# Changing an antibody Fv against Synechocystis sll1512

The target was sll1512, an uncharacterized helix-turn-helix-type transcriptional regulator from Synechocystis sp. The site spanned a helical face carrying basic residues, the neighbouring strands and a proline-rich loop.

Target sequence: MEKVFPHTAMTQANADPCFETGHICPIQHVVDLLDNKWSILVLRELFKGQRRTGQLLDALPGCSTKTLTLRLRQLETHGIINRDVYPEIPPRVEYSLTARGREIQPVLIAMHKLGSDWLEQESCECSLLTGEGPN

Starting antibody Fv: VH: EVQLVQSGAEVKKPGSSVKVSCKASGGSFSSYLSSWVRQAPGQGLEWMGVIDPASGSTNYAQKFQGRVTITADESTSTAYMELSSLRSEDTAVYYCAREYYYDYIYYFDYWGQGTLVTVSS VL: NFMLTQPHSVSESPGKTVTISCTRSSGSIDDSFVQWYQQRPGSAPTTVIYEDTERASGVPDRFSGSIDSSSNSASLTISGLKTEDEADYYCQSRDNSVNRTVFGGGTKLTVL

Backbone model:
Amino acid sequence: MEKVFPHTAMTQANADPCFETGHICPIQHVVDLLDNKWSILVLRELFKGQRRTGQLLDALPGCSTKTLTLRLRQLETHGIINRDVYPEIPPRVEYSLTARGREIQPVLIAMHKLGSDWLEQESCECSLLTGEGPN
Amino acid sequence: EVQLVQSGAEVKKPGSSVKVSCKASGGSFSSYLSSWVRQAPGQGLEWMGVIDPASGSTNYAQKFQGRVTITADESTSTAYMELSSLRSEDTAVYYCAREYYYDYIYYFDYWGQGTLVTVSS
Amino acid sequence: NFMLTQPHSVSESPGKTVTISCTRSSGSIDDSFVQWYQQRPGSAPTTVIYEDTERASGVPDRFSGSIDSSSNSASLTISGLKTEDEADYYCQSRDNSVNRTVFGGGTKLTVL
Repeated sequence: MEKVFPHTAMTQANADPCFETGHICPIQHVVDLLDNKWSILVLRELFKGQRRTGQLLDALPGCSTKTLTLRLRQLETHGIINRDVYPEIPPRVEYSLTARGREIQPVLIAMHKLGSDWLEQESCECSLLTGEGPN
Repeated sequence: EVQLVQSGAEVKKPGSSVKVSCKASGGSFSSYLSSWVRQAPGQGLEWMGVIDPASGSTNYAQKFQGRVTITADESTSTAYMELSSLRSEDTAVYYCAREYYYDYIYYFDYWGQGTLVTVSS
Repeated sequence: NFMLTQPHSVSESPGKTVTISCTRSSGSIDDSFVQWYQQRPGSAPTTVIYEDTERASGVPDRFSGSIDSSSNSASLTISGLKTEDEADYYCQSRDNSVNRTVFGGGTKLTVL
């Protein structure tokens, strides 16, 4: 018969390193960087190549210009995308992935694989990510 | 140091036209939109229209479509607003405003001093 | 096509805080950025807030802008009211579907 001690301190088996002082949960860290569906869908489009703001708006129906602007600023601030401004009238702005941004590709491939498996019952022609690696 | 200086006050008869000028200094004229806003006595701000000086493209508020013509002269950094078929209710202060346009973000960052146009018989 | 509705007037004592609302009639307040302009009597408007929350150069930090998606509105908040804040305040947004500018009706702020 196992003894249960009501005054027992927390056992080592109950400690979760994600909640220990001085540690940041790696999954939470990624979620904090990618906390919006539009951020993820922008990344999906940028894995197809560099894009202008208008191309992103066209590829993301339902995304307002304000929402897109705020998501792109967040991604740029975190070093995930580059924003290149060409001096034209009006200025041409292009977005592309950084090397850090390309490290997200396995996550998007996994999401695409899971989504494809679930949607087999509904037939979806959603854009596919290529397996292009950095060269 | 951006400044927008407008032409002086005008008194007009009903049925005539007025052309107000807005000269920009201290910044790149063709890199910004030129918007026009009027304010009748005791009333709010009413947007009239806008021009892109680089392309000459315009967009007018529906209320003024057919009566307003906005033009720009890049060589003098000057925008013009002409309002035709004037009526007494067109008595207002007419403002030009520099409209920041960059990557689908729009707002007015500088305003002219205003031009009073009085329409009376 | 949408309208931006503001209260006609608000008043408050010096040192207090006032909030001026700007409610969008159709579509979402989140579709485009909201600006705020101050117009003192006899003067041209000046920009106070742009891009929902950003203060224009020279604007004191007691001026702030905010968005409330649930009420489909924007707000200008002025804390530590001073008599010099007495002015008309206009919100403004863009109708991206037709590339046109929309102003609110304006709010007269009285500091008593």

Nobody measured binding here: all structures and outcomes came from computational prediction. Residues are numbered sequentially along each chain, not by an antibody scheme. Each variant was made from the running best and compared with it, beginning with the starting Fv.

## 1. Heavy-chain p.Ser30Tyr and light-chain p.Phe33Trp

Heavy-chain Ser30 grazed target Ile89, while light-chain Phe33 lay against target Lys66, Thr69 and Leu70. The pair was predicted to be tolerated but was not kept. Tyr30 found no stable partner and Trp33 retained the old ring's contacts, suggesting room for a larger aromatic.

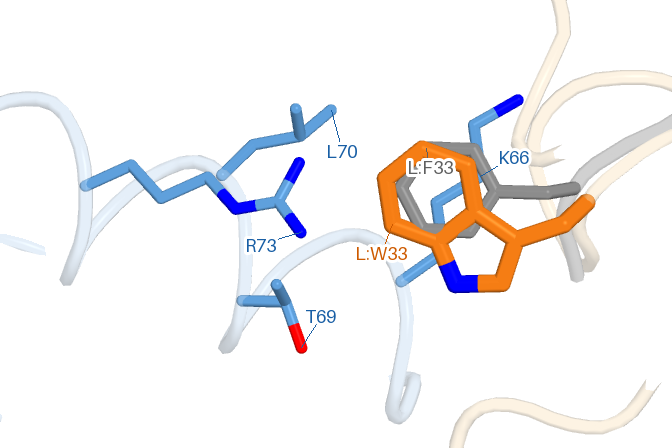
Light-chain p.Phe33Trp, with the old side chain gray, the new one orange, and target Lys66, Thr69, Leu70 and Arg73 blue. Only one of the repeated predictions is pictured each time, with dashes for its possible hydrogen bonds; the discussion ignores those that don't recur across predictions.

## 2. Heavy-chain p.Asp103Val

Asp103, in CDR-H3, hydrogen-bonded to target Thr53 and Tyr95 and touched Val93. Predicted affinity was higher with valine, and this variant became the running best. Val103 rested on target Thr53 and Thr69, and the pose shifted: heavy-chain Tyr100 hydrogen-bonded to target Arg73, and heavy-chain Tyr102 reached target Leu72 and Arg73. The gain may have come from this repositioning more than from valine's own contacts.

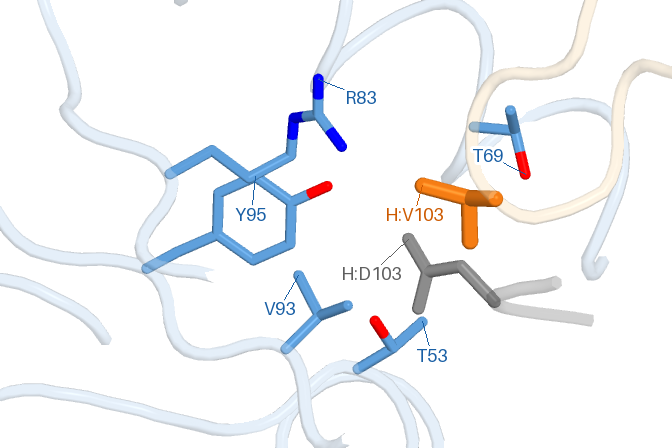
Heavy-chain p.Asp103Val among target Thr53, Thr69, Arg83, Val93 and Tyr95.

## 3. Heavy-chain p.Ser57Ala and light-chain p.Asn99Asp

Neither Ser57 in CDR-H2 nor Asn99 in CDR-L3 had a consistent target contact. The variant ranked about level with the running best and was set aside. The new residues found no partners either, which probably explains the lack of effect.

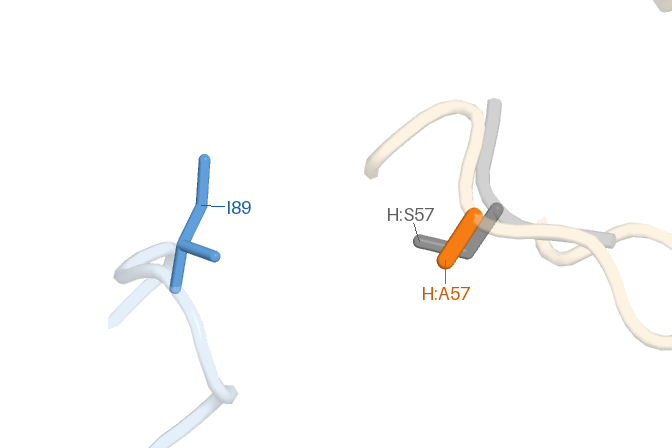
Heavy-chain p.Ser57Ala shown with target Ile89.

## 4. Light-chain p.Phe33Glu

In the running best, this CDR-L1 ring lay against target Lys66 and Leu70. Glutamate was predicted to be severely damaging, and no reliable pose emerged. An acid near lysine might look attractive, but it probably could not replace packing against leucine and the lysine's hydrocarbon stem.

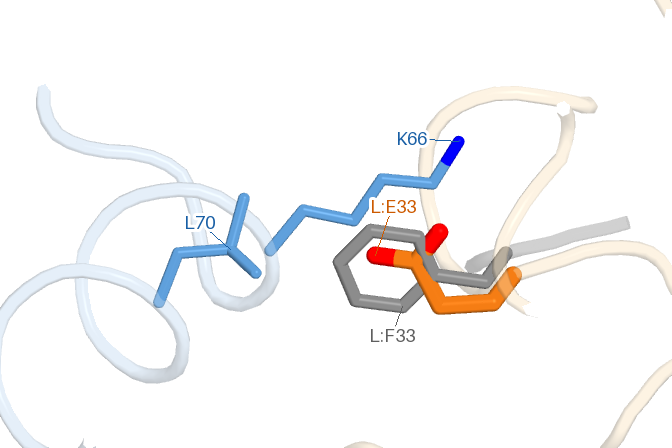
Light-chain p.Phe33Glu with target Lys66 and Leu70.

## 5. Light-chain p.Asp52Glu

Asp52, in CDR-L2, formed a salt bridge with target Lys66. The longer acid ranked lower. Glu52 kept the bridge and added packing, but light-chain Ser32 lost its backbone hydrogen bond to the same lysine. The extra methylene may have disturbed the geometry around that charge.

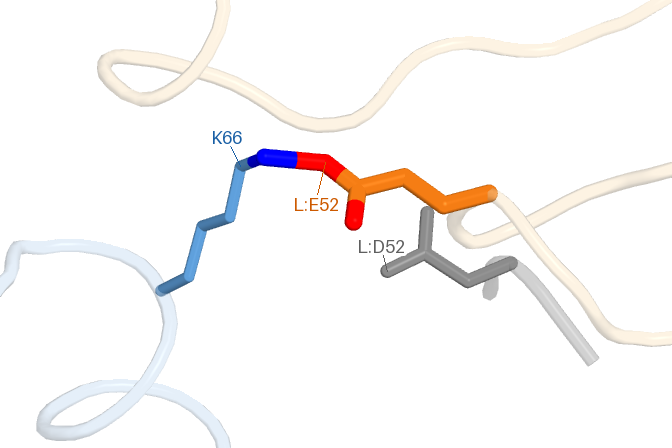
Light-chain p.Asp52Glu beside target Lys66.

## 6. Heavy-chain p.Tyr102His

Tyr102, in CDR-H3, touched target Thr69, Leu72, Arg73, Glu76 and Arg83, hydrogen-bonding to Glu76 and the Leu72 backbone. With histidine, predicted affinity was far lower, and the complex could not be modelled confidently. The smaller ring likely lacked the reach and surface to serve all those partners.

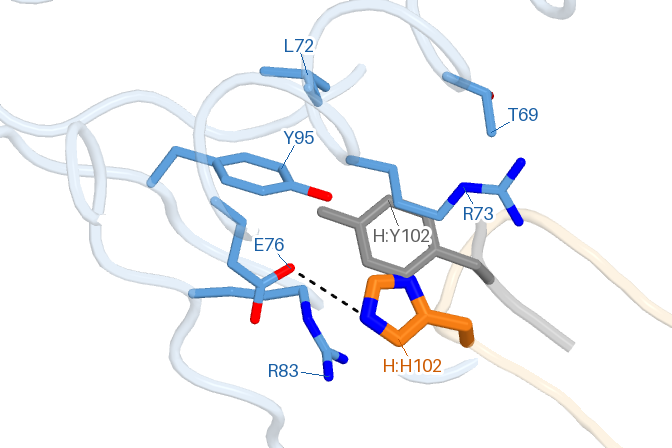
Heavy-chain p.Tyr102His with target Thr69, Leu72, Arg73, Glu76 and Arg83.

## 7. Light-chain p.Ser32Glu and p.Phe33Asn

Ser32 made a backbone hydrogen bond to target Lys66, and Phe33 covered target Lys66 and Leu70. This variant ranked far lower and gave no dependable pose. Loss of the ring would fit variant 4, although the two changes could not be separated.

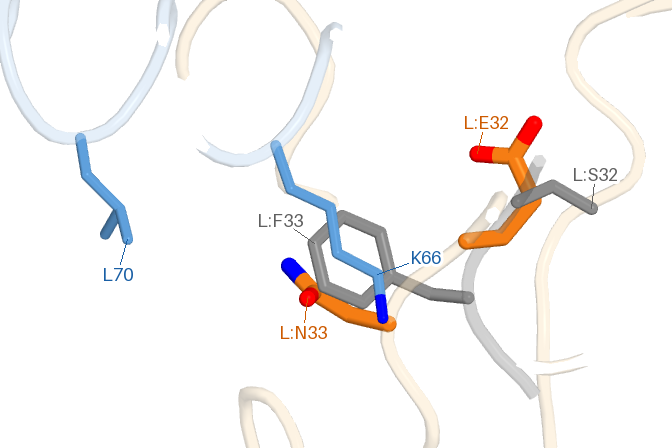
Light-chain p.Ser32Glu and p.Phe33Asn with target Lys66 and Leu70.

## 8. Heavy-chain p.Ile105Val

Ile105, in CDR-H3, sat against target Thr69 and Arg73. Shortening it was predicted to be damaging. Val105 only brushed those residues, and the hydrogen bond from heavy-chain Tyr100 to target Arg73 disappeared. Isoleucine's extra carbon seemed to help seat the loop on the helix.

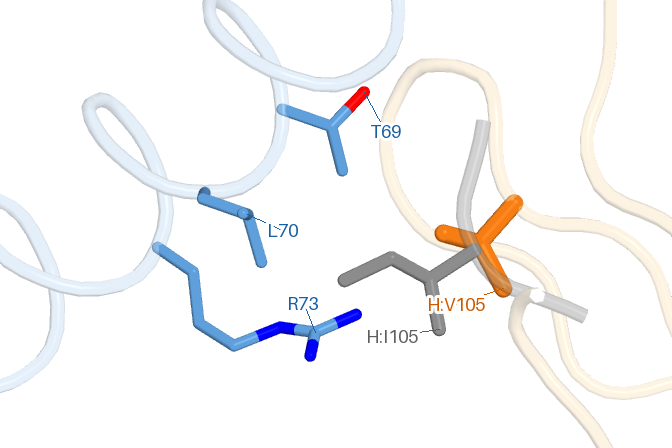
Heavy-chain p.Ile105Val near target Thr69, Leu70 and Arg73.

## 9. Heavy-chain p.Asp52Phe and p.Ser57Ala

Both of these CDR-H2 residues lacked a lasting contact with the target. Predicted affinity was far higher, and the pair was carried forward in the new running best.

Phe52 nestled against target Val85, Pro87, Ile89 and Pro91, while Ala57 met target Glu88 and Ile89. Heavy-chain Ser55 also gained a hydrogen bond to the backbone of target Pro87. Covering this largely nonpolar patch plausibly drove the gain, since an aromatic ring suits such a surface better than a carboxylate. Variant 3 suggested that Ala57 was insufficient by itself, but Phe52 was not tried as a single change, so the credit belonged to the pair.

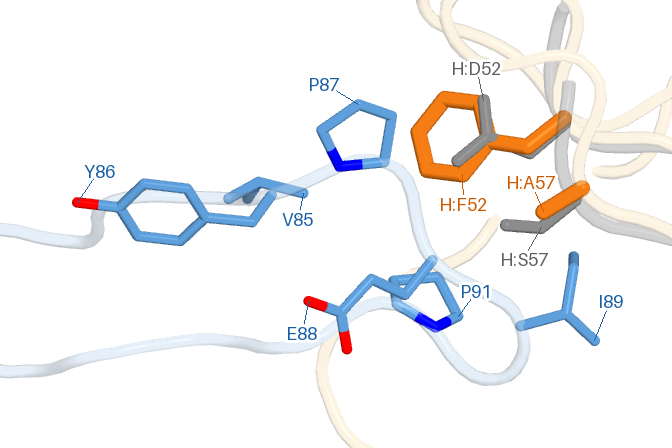
Heavy-chain p.Asp52Phe and p.Ser57Ala with target Val85, Pro87, Glu88, Ile89 and Pro91, the old binder laid onto the new pose.

## 10. Heavy-chain p.Leu33Phe and p.Thr58Leu

Leu33 in CDR-H1 and Thr58 in CDR-H2 each skimmed target Ile89. Together the changes ranked lower. Leu58 remained marginal and Phe33 reached target Ile89 and Pro91, but heavy-chain Val50 and Asn59 lost target Ile89, and heavy-chain Phe52 lost target Val85. The added bulk may have displaced existing packing.

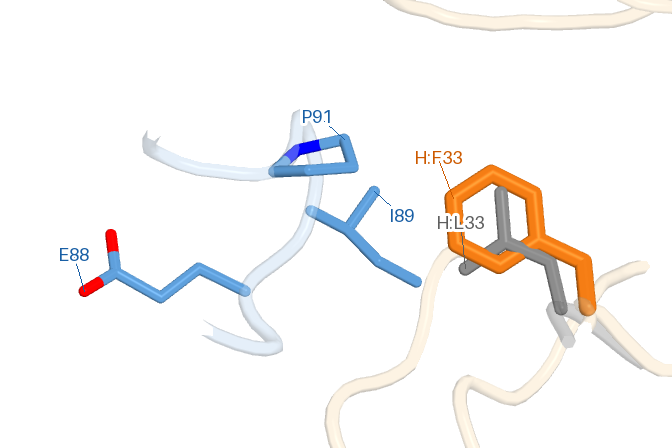
Heavy-chain p.Leu33Phe near target Glu88, Ile89 and Pro91.

## 11. Heavy-chain p.Val103Asp

Val103 now touched target Thr69 and Leu72. Restoring the original aspartate was predicted to be advantageous, and this variant became the running best. Asp103 regained its hydrogen bonds to target Thr53 and Tyr95 and formed a salt bridge with target Arg83, absent at the start. This reversed the preference of variant 2, perhaps because the altered CDR-H2 now held the acid where its charge had a partner.

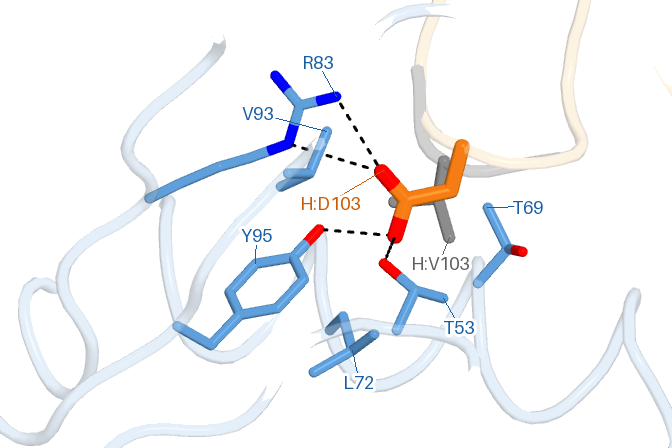
Heavy-chain p.Val103Asp among target Thr53, Thr69, Leu72, Arg83 and Tyr95.

## 12. Light-chain p.Glu51Arg

Glu51, in CDR-L2, was salt-bridged to target Arg73. Predicted affinity was lower after the charge reversal. Arg51 sat close to that arginine, which also lost its hydrogen bond with heavy-chain Tyr100. Repulsion in place of attraction was the likely cause.

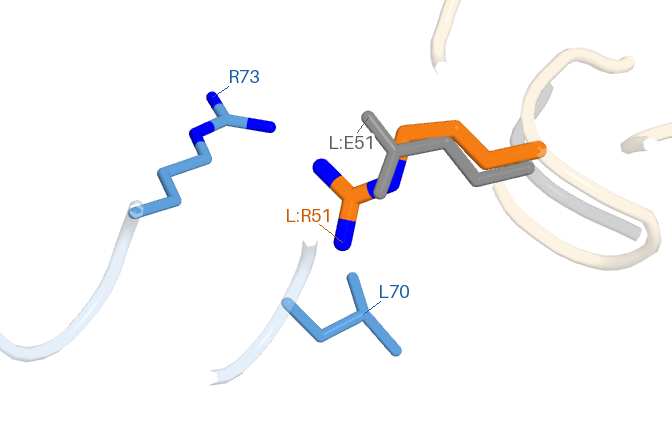
Light-chain p.Glu51Arg with target Leu70 and Arg73.

## 13. Heavy-chain p.Ala57Ser and p.Tyr102Gly

Ala57 touched target Glu88 and Ile89. Tyr102 lay against target Leu72, Arg73, Glu76 and Arg83 and hydrogen-bonded to Glu76. The combination was predicted to be severely damaging. Ser57 kept only the Ile89 contact, and Gly102 scarcely reached target Thr69 and Arg83. Losing the tyrosine would fit variant 6, though a contribution from Ser57 could not be excluded.

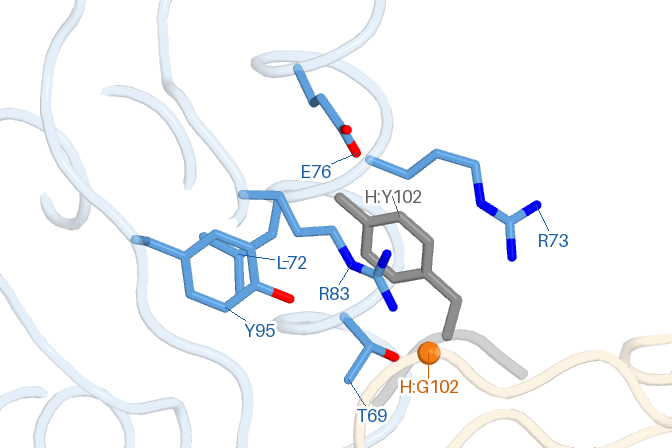
Heavy-chain p.Tyr102Gly with target Thr69, Leu72, Arg73, Glu76 and Arg83.

## 14. Heavy-chain p.Tyr104Phe

Tyr104, in CDR-H3, leaned on target Thr53 and Thr65 and made a backbone hydrogen bond to target Thr69. Phenylalanine was predicted to be tolerated, leaving the running best in place. All those contacts survived, so the hydroxyl appeared dispensable.

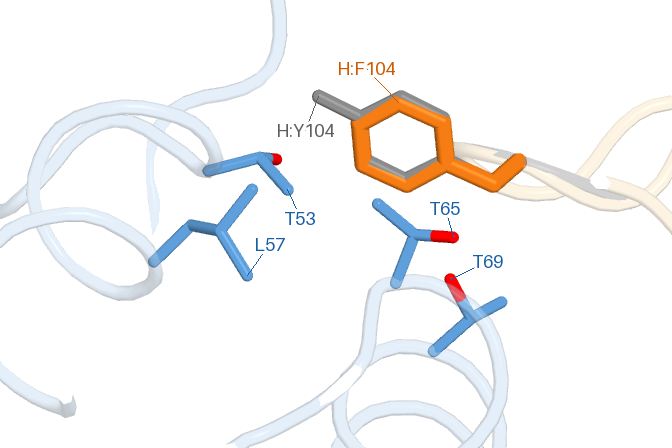
Heavy-chain p.Tyr104Phe beside target Thr53, Leu57, Thr65 and Thr69.

## 15. Heavy-chain p.Tyr102Asp

The partners of Tyr102 were target Arg73 and Arg83, along with Leu72 and Glu76. Aspartate ranked far lower. It formed salt bridges with both arginines, but the ring's packing vanished and heavy-chain Asp103 lost its own bridge to target Arg83. Charge pairing apparently could not replace what tyrosine supplied.

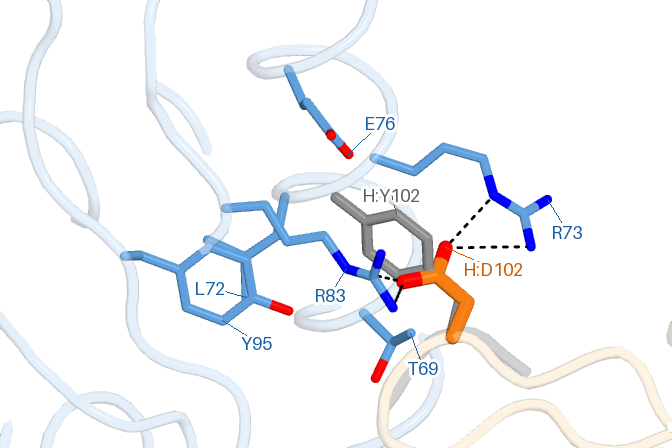
Heavy-chain p.Tyr102Asp among target Leu72, Arg73, Glu76 and Arg83.

## 16. Light-chain p.Phe33Tyr

Phe33 still rested on target Lys66 and Leu70. Adding a hydroxyl left predicted affinity slightly lower. Tyr33 kept touching target Lys66 and hydrogen-bonded to its backbone, but lost Leu70, while light-chain Ser32 lost its bond to that lysine. The new hydrogen bond seemed not quite to repay the losses.

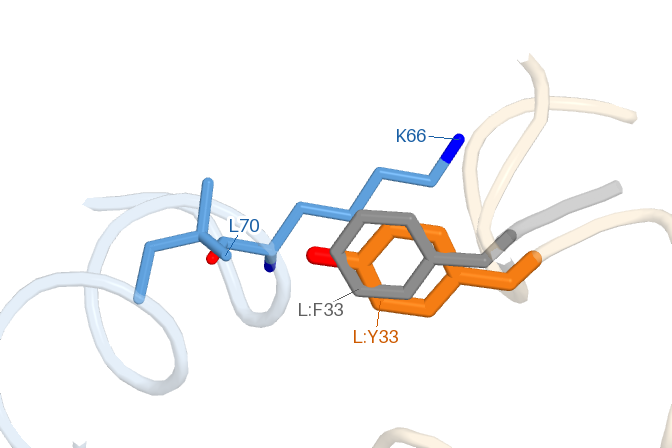
Light-chain p.Phe33Tyr next to target Lys66 and Leu70.

## 17. Heavy-chain p.Tyr104Ser

Tyr104 contacted target Thr53 and Thr65, with a backbone hydrogen bond to Thr69. Predicted affinity was essentially unchanged with serine, which was not adopted. Ser104 gave up the packing but hydrogen-bonded to target Thr69, suggesting that the ring mattered little or that the polar contact compensated.

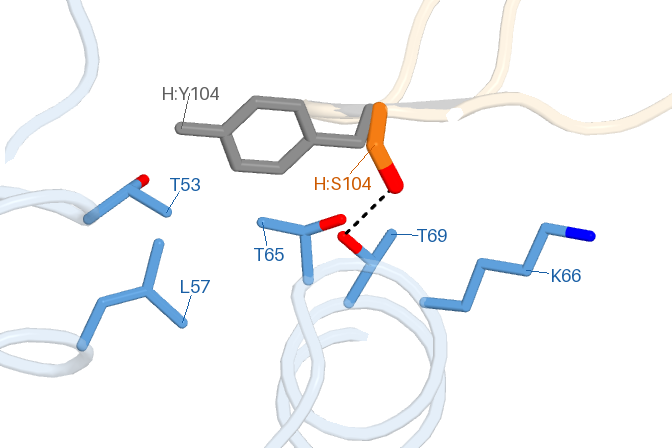
Heavy-chain p.Tyr104Ser with target Thr53, Leu57, Thr65, Lys66 and Thr69.

## 18. Heavy-chain p.Asp103Ala and p.Tyr104Asn

Asp103 held polar links to target Thr53, Tyr95 and Arg83, while Tyr104 met target Thr53, Thr65 and Thr69. The double change ranked lower. Ala103 touched only target Thr69, whereas Asn104 retained contact with Thr65 and hydrogen-bonded to Thr69. Given the tolerance at position 104, losing the aspartate's network was the likelier cause, though neither change was tried alone.

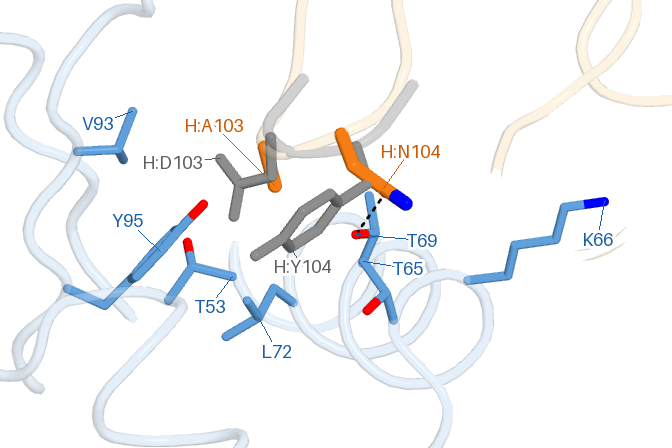
Heavy-chain p.Asp103Ala and p.Tyr104Asn with target Thr53, Thr65, Thr69 and Tyr95.

## 19. Heavy-chain p.Ala57Met

Ala57 lay against target Glu88 and Ile89. Methionine ranked about the same and was not carried forward. Met57 kept only the Glu88 contact, so the position seemed to accept a longer side chain without profiting from it.

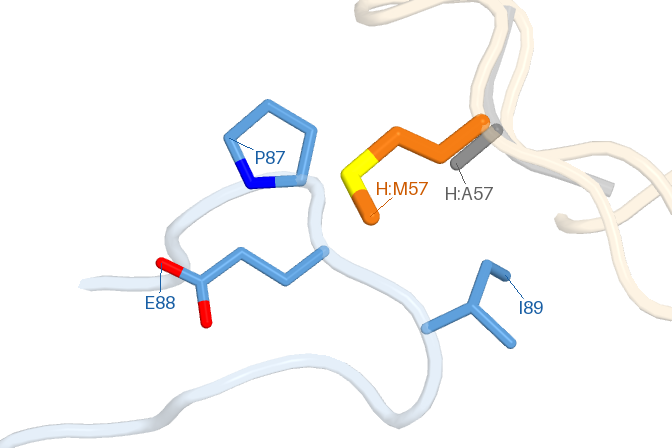
Heavy-chain p.Ala57Met near target Pro87, Glu88 and Ile89.

## The overall best and what the predictions favored

Variant 11 was the overall best, ranking far higher than the start with a confidently predicted interface. Because heavy-chain position 103 had returned to aspartate, its only net changes were heavy-chain p.Asp52Phe and p.Ser57Ala.

Final sequence: VH: EVQLVQSGAEVKKPGSSVKVSCKASGGSFSSYLSSWVRQAPGQGLEWMGVIFPASGATNYAQKFQGRVTITADESTSTAYMELSSLRSEDTAVYYCAREYYYDYIYYFDYWGQGTLVTVSS VL: NFMLTQPHSVSESPGKTVTISCTRSSGSIDDSFVQWYQQRPGSAPTTVIYEDTERASGVPDRFSGSIDSSSNSASLTISGLKTEDEADYYCQSRDNSVNRTVFGGGTKLTVL

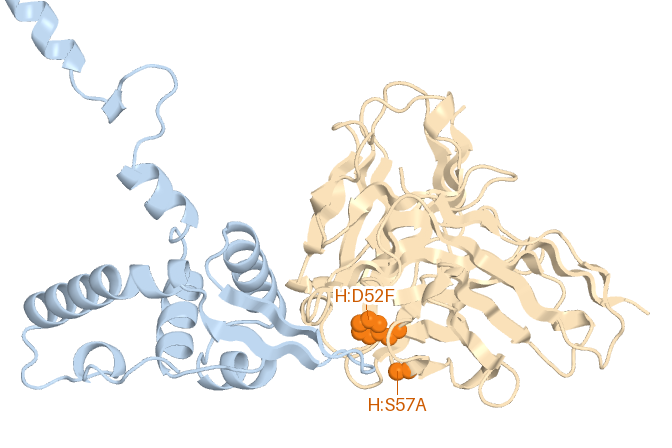
The whole final complex, with the target pale blue, the binder pale orange and the side chains that differ from the start as orange spheres.

The predictions favored nonpolar cover for the target's Val85 to Pro91 stretch, supplied by heavy-chain Phe52 together with Ala57, where methionine also served. Further bulk at heavy-chain positions 33 and 58, tried together, was disfavored.

In heavy-chain CDR-H3, they favored tyrosine at 102, since every variant that replaced it ranked far lower, and isoleucine over valine at 105. Aspartate was preferred at 103 once CDR-H2 had changed and it could pair with target Arg83, a reason to revisit earlier choices when an interface shifts. Position 104 was permissive, accepting phenylalanine or serine.

On the light chain, the predictions favored an aromatic at 33 against target Lys66 and Leu70, with phenylalanine slightly ahead of tyrosine. They also favored acids facing the target's basic helix: the short Asp52 for Lys66 and Glu51 for Arg73. They argued against placing a positive charge beside target Arg73, and most strongly against trading the rings of heavy-chain Tyr102 or light-chain Phe33 for smaller polar or charged side chains.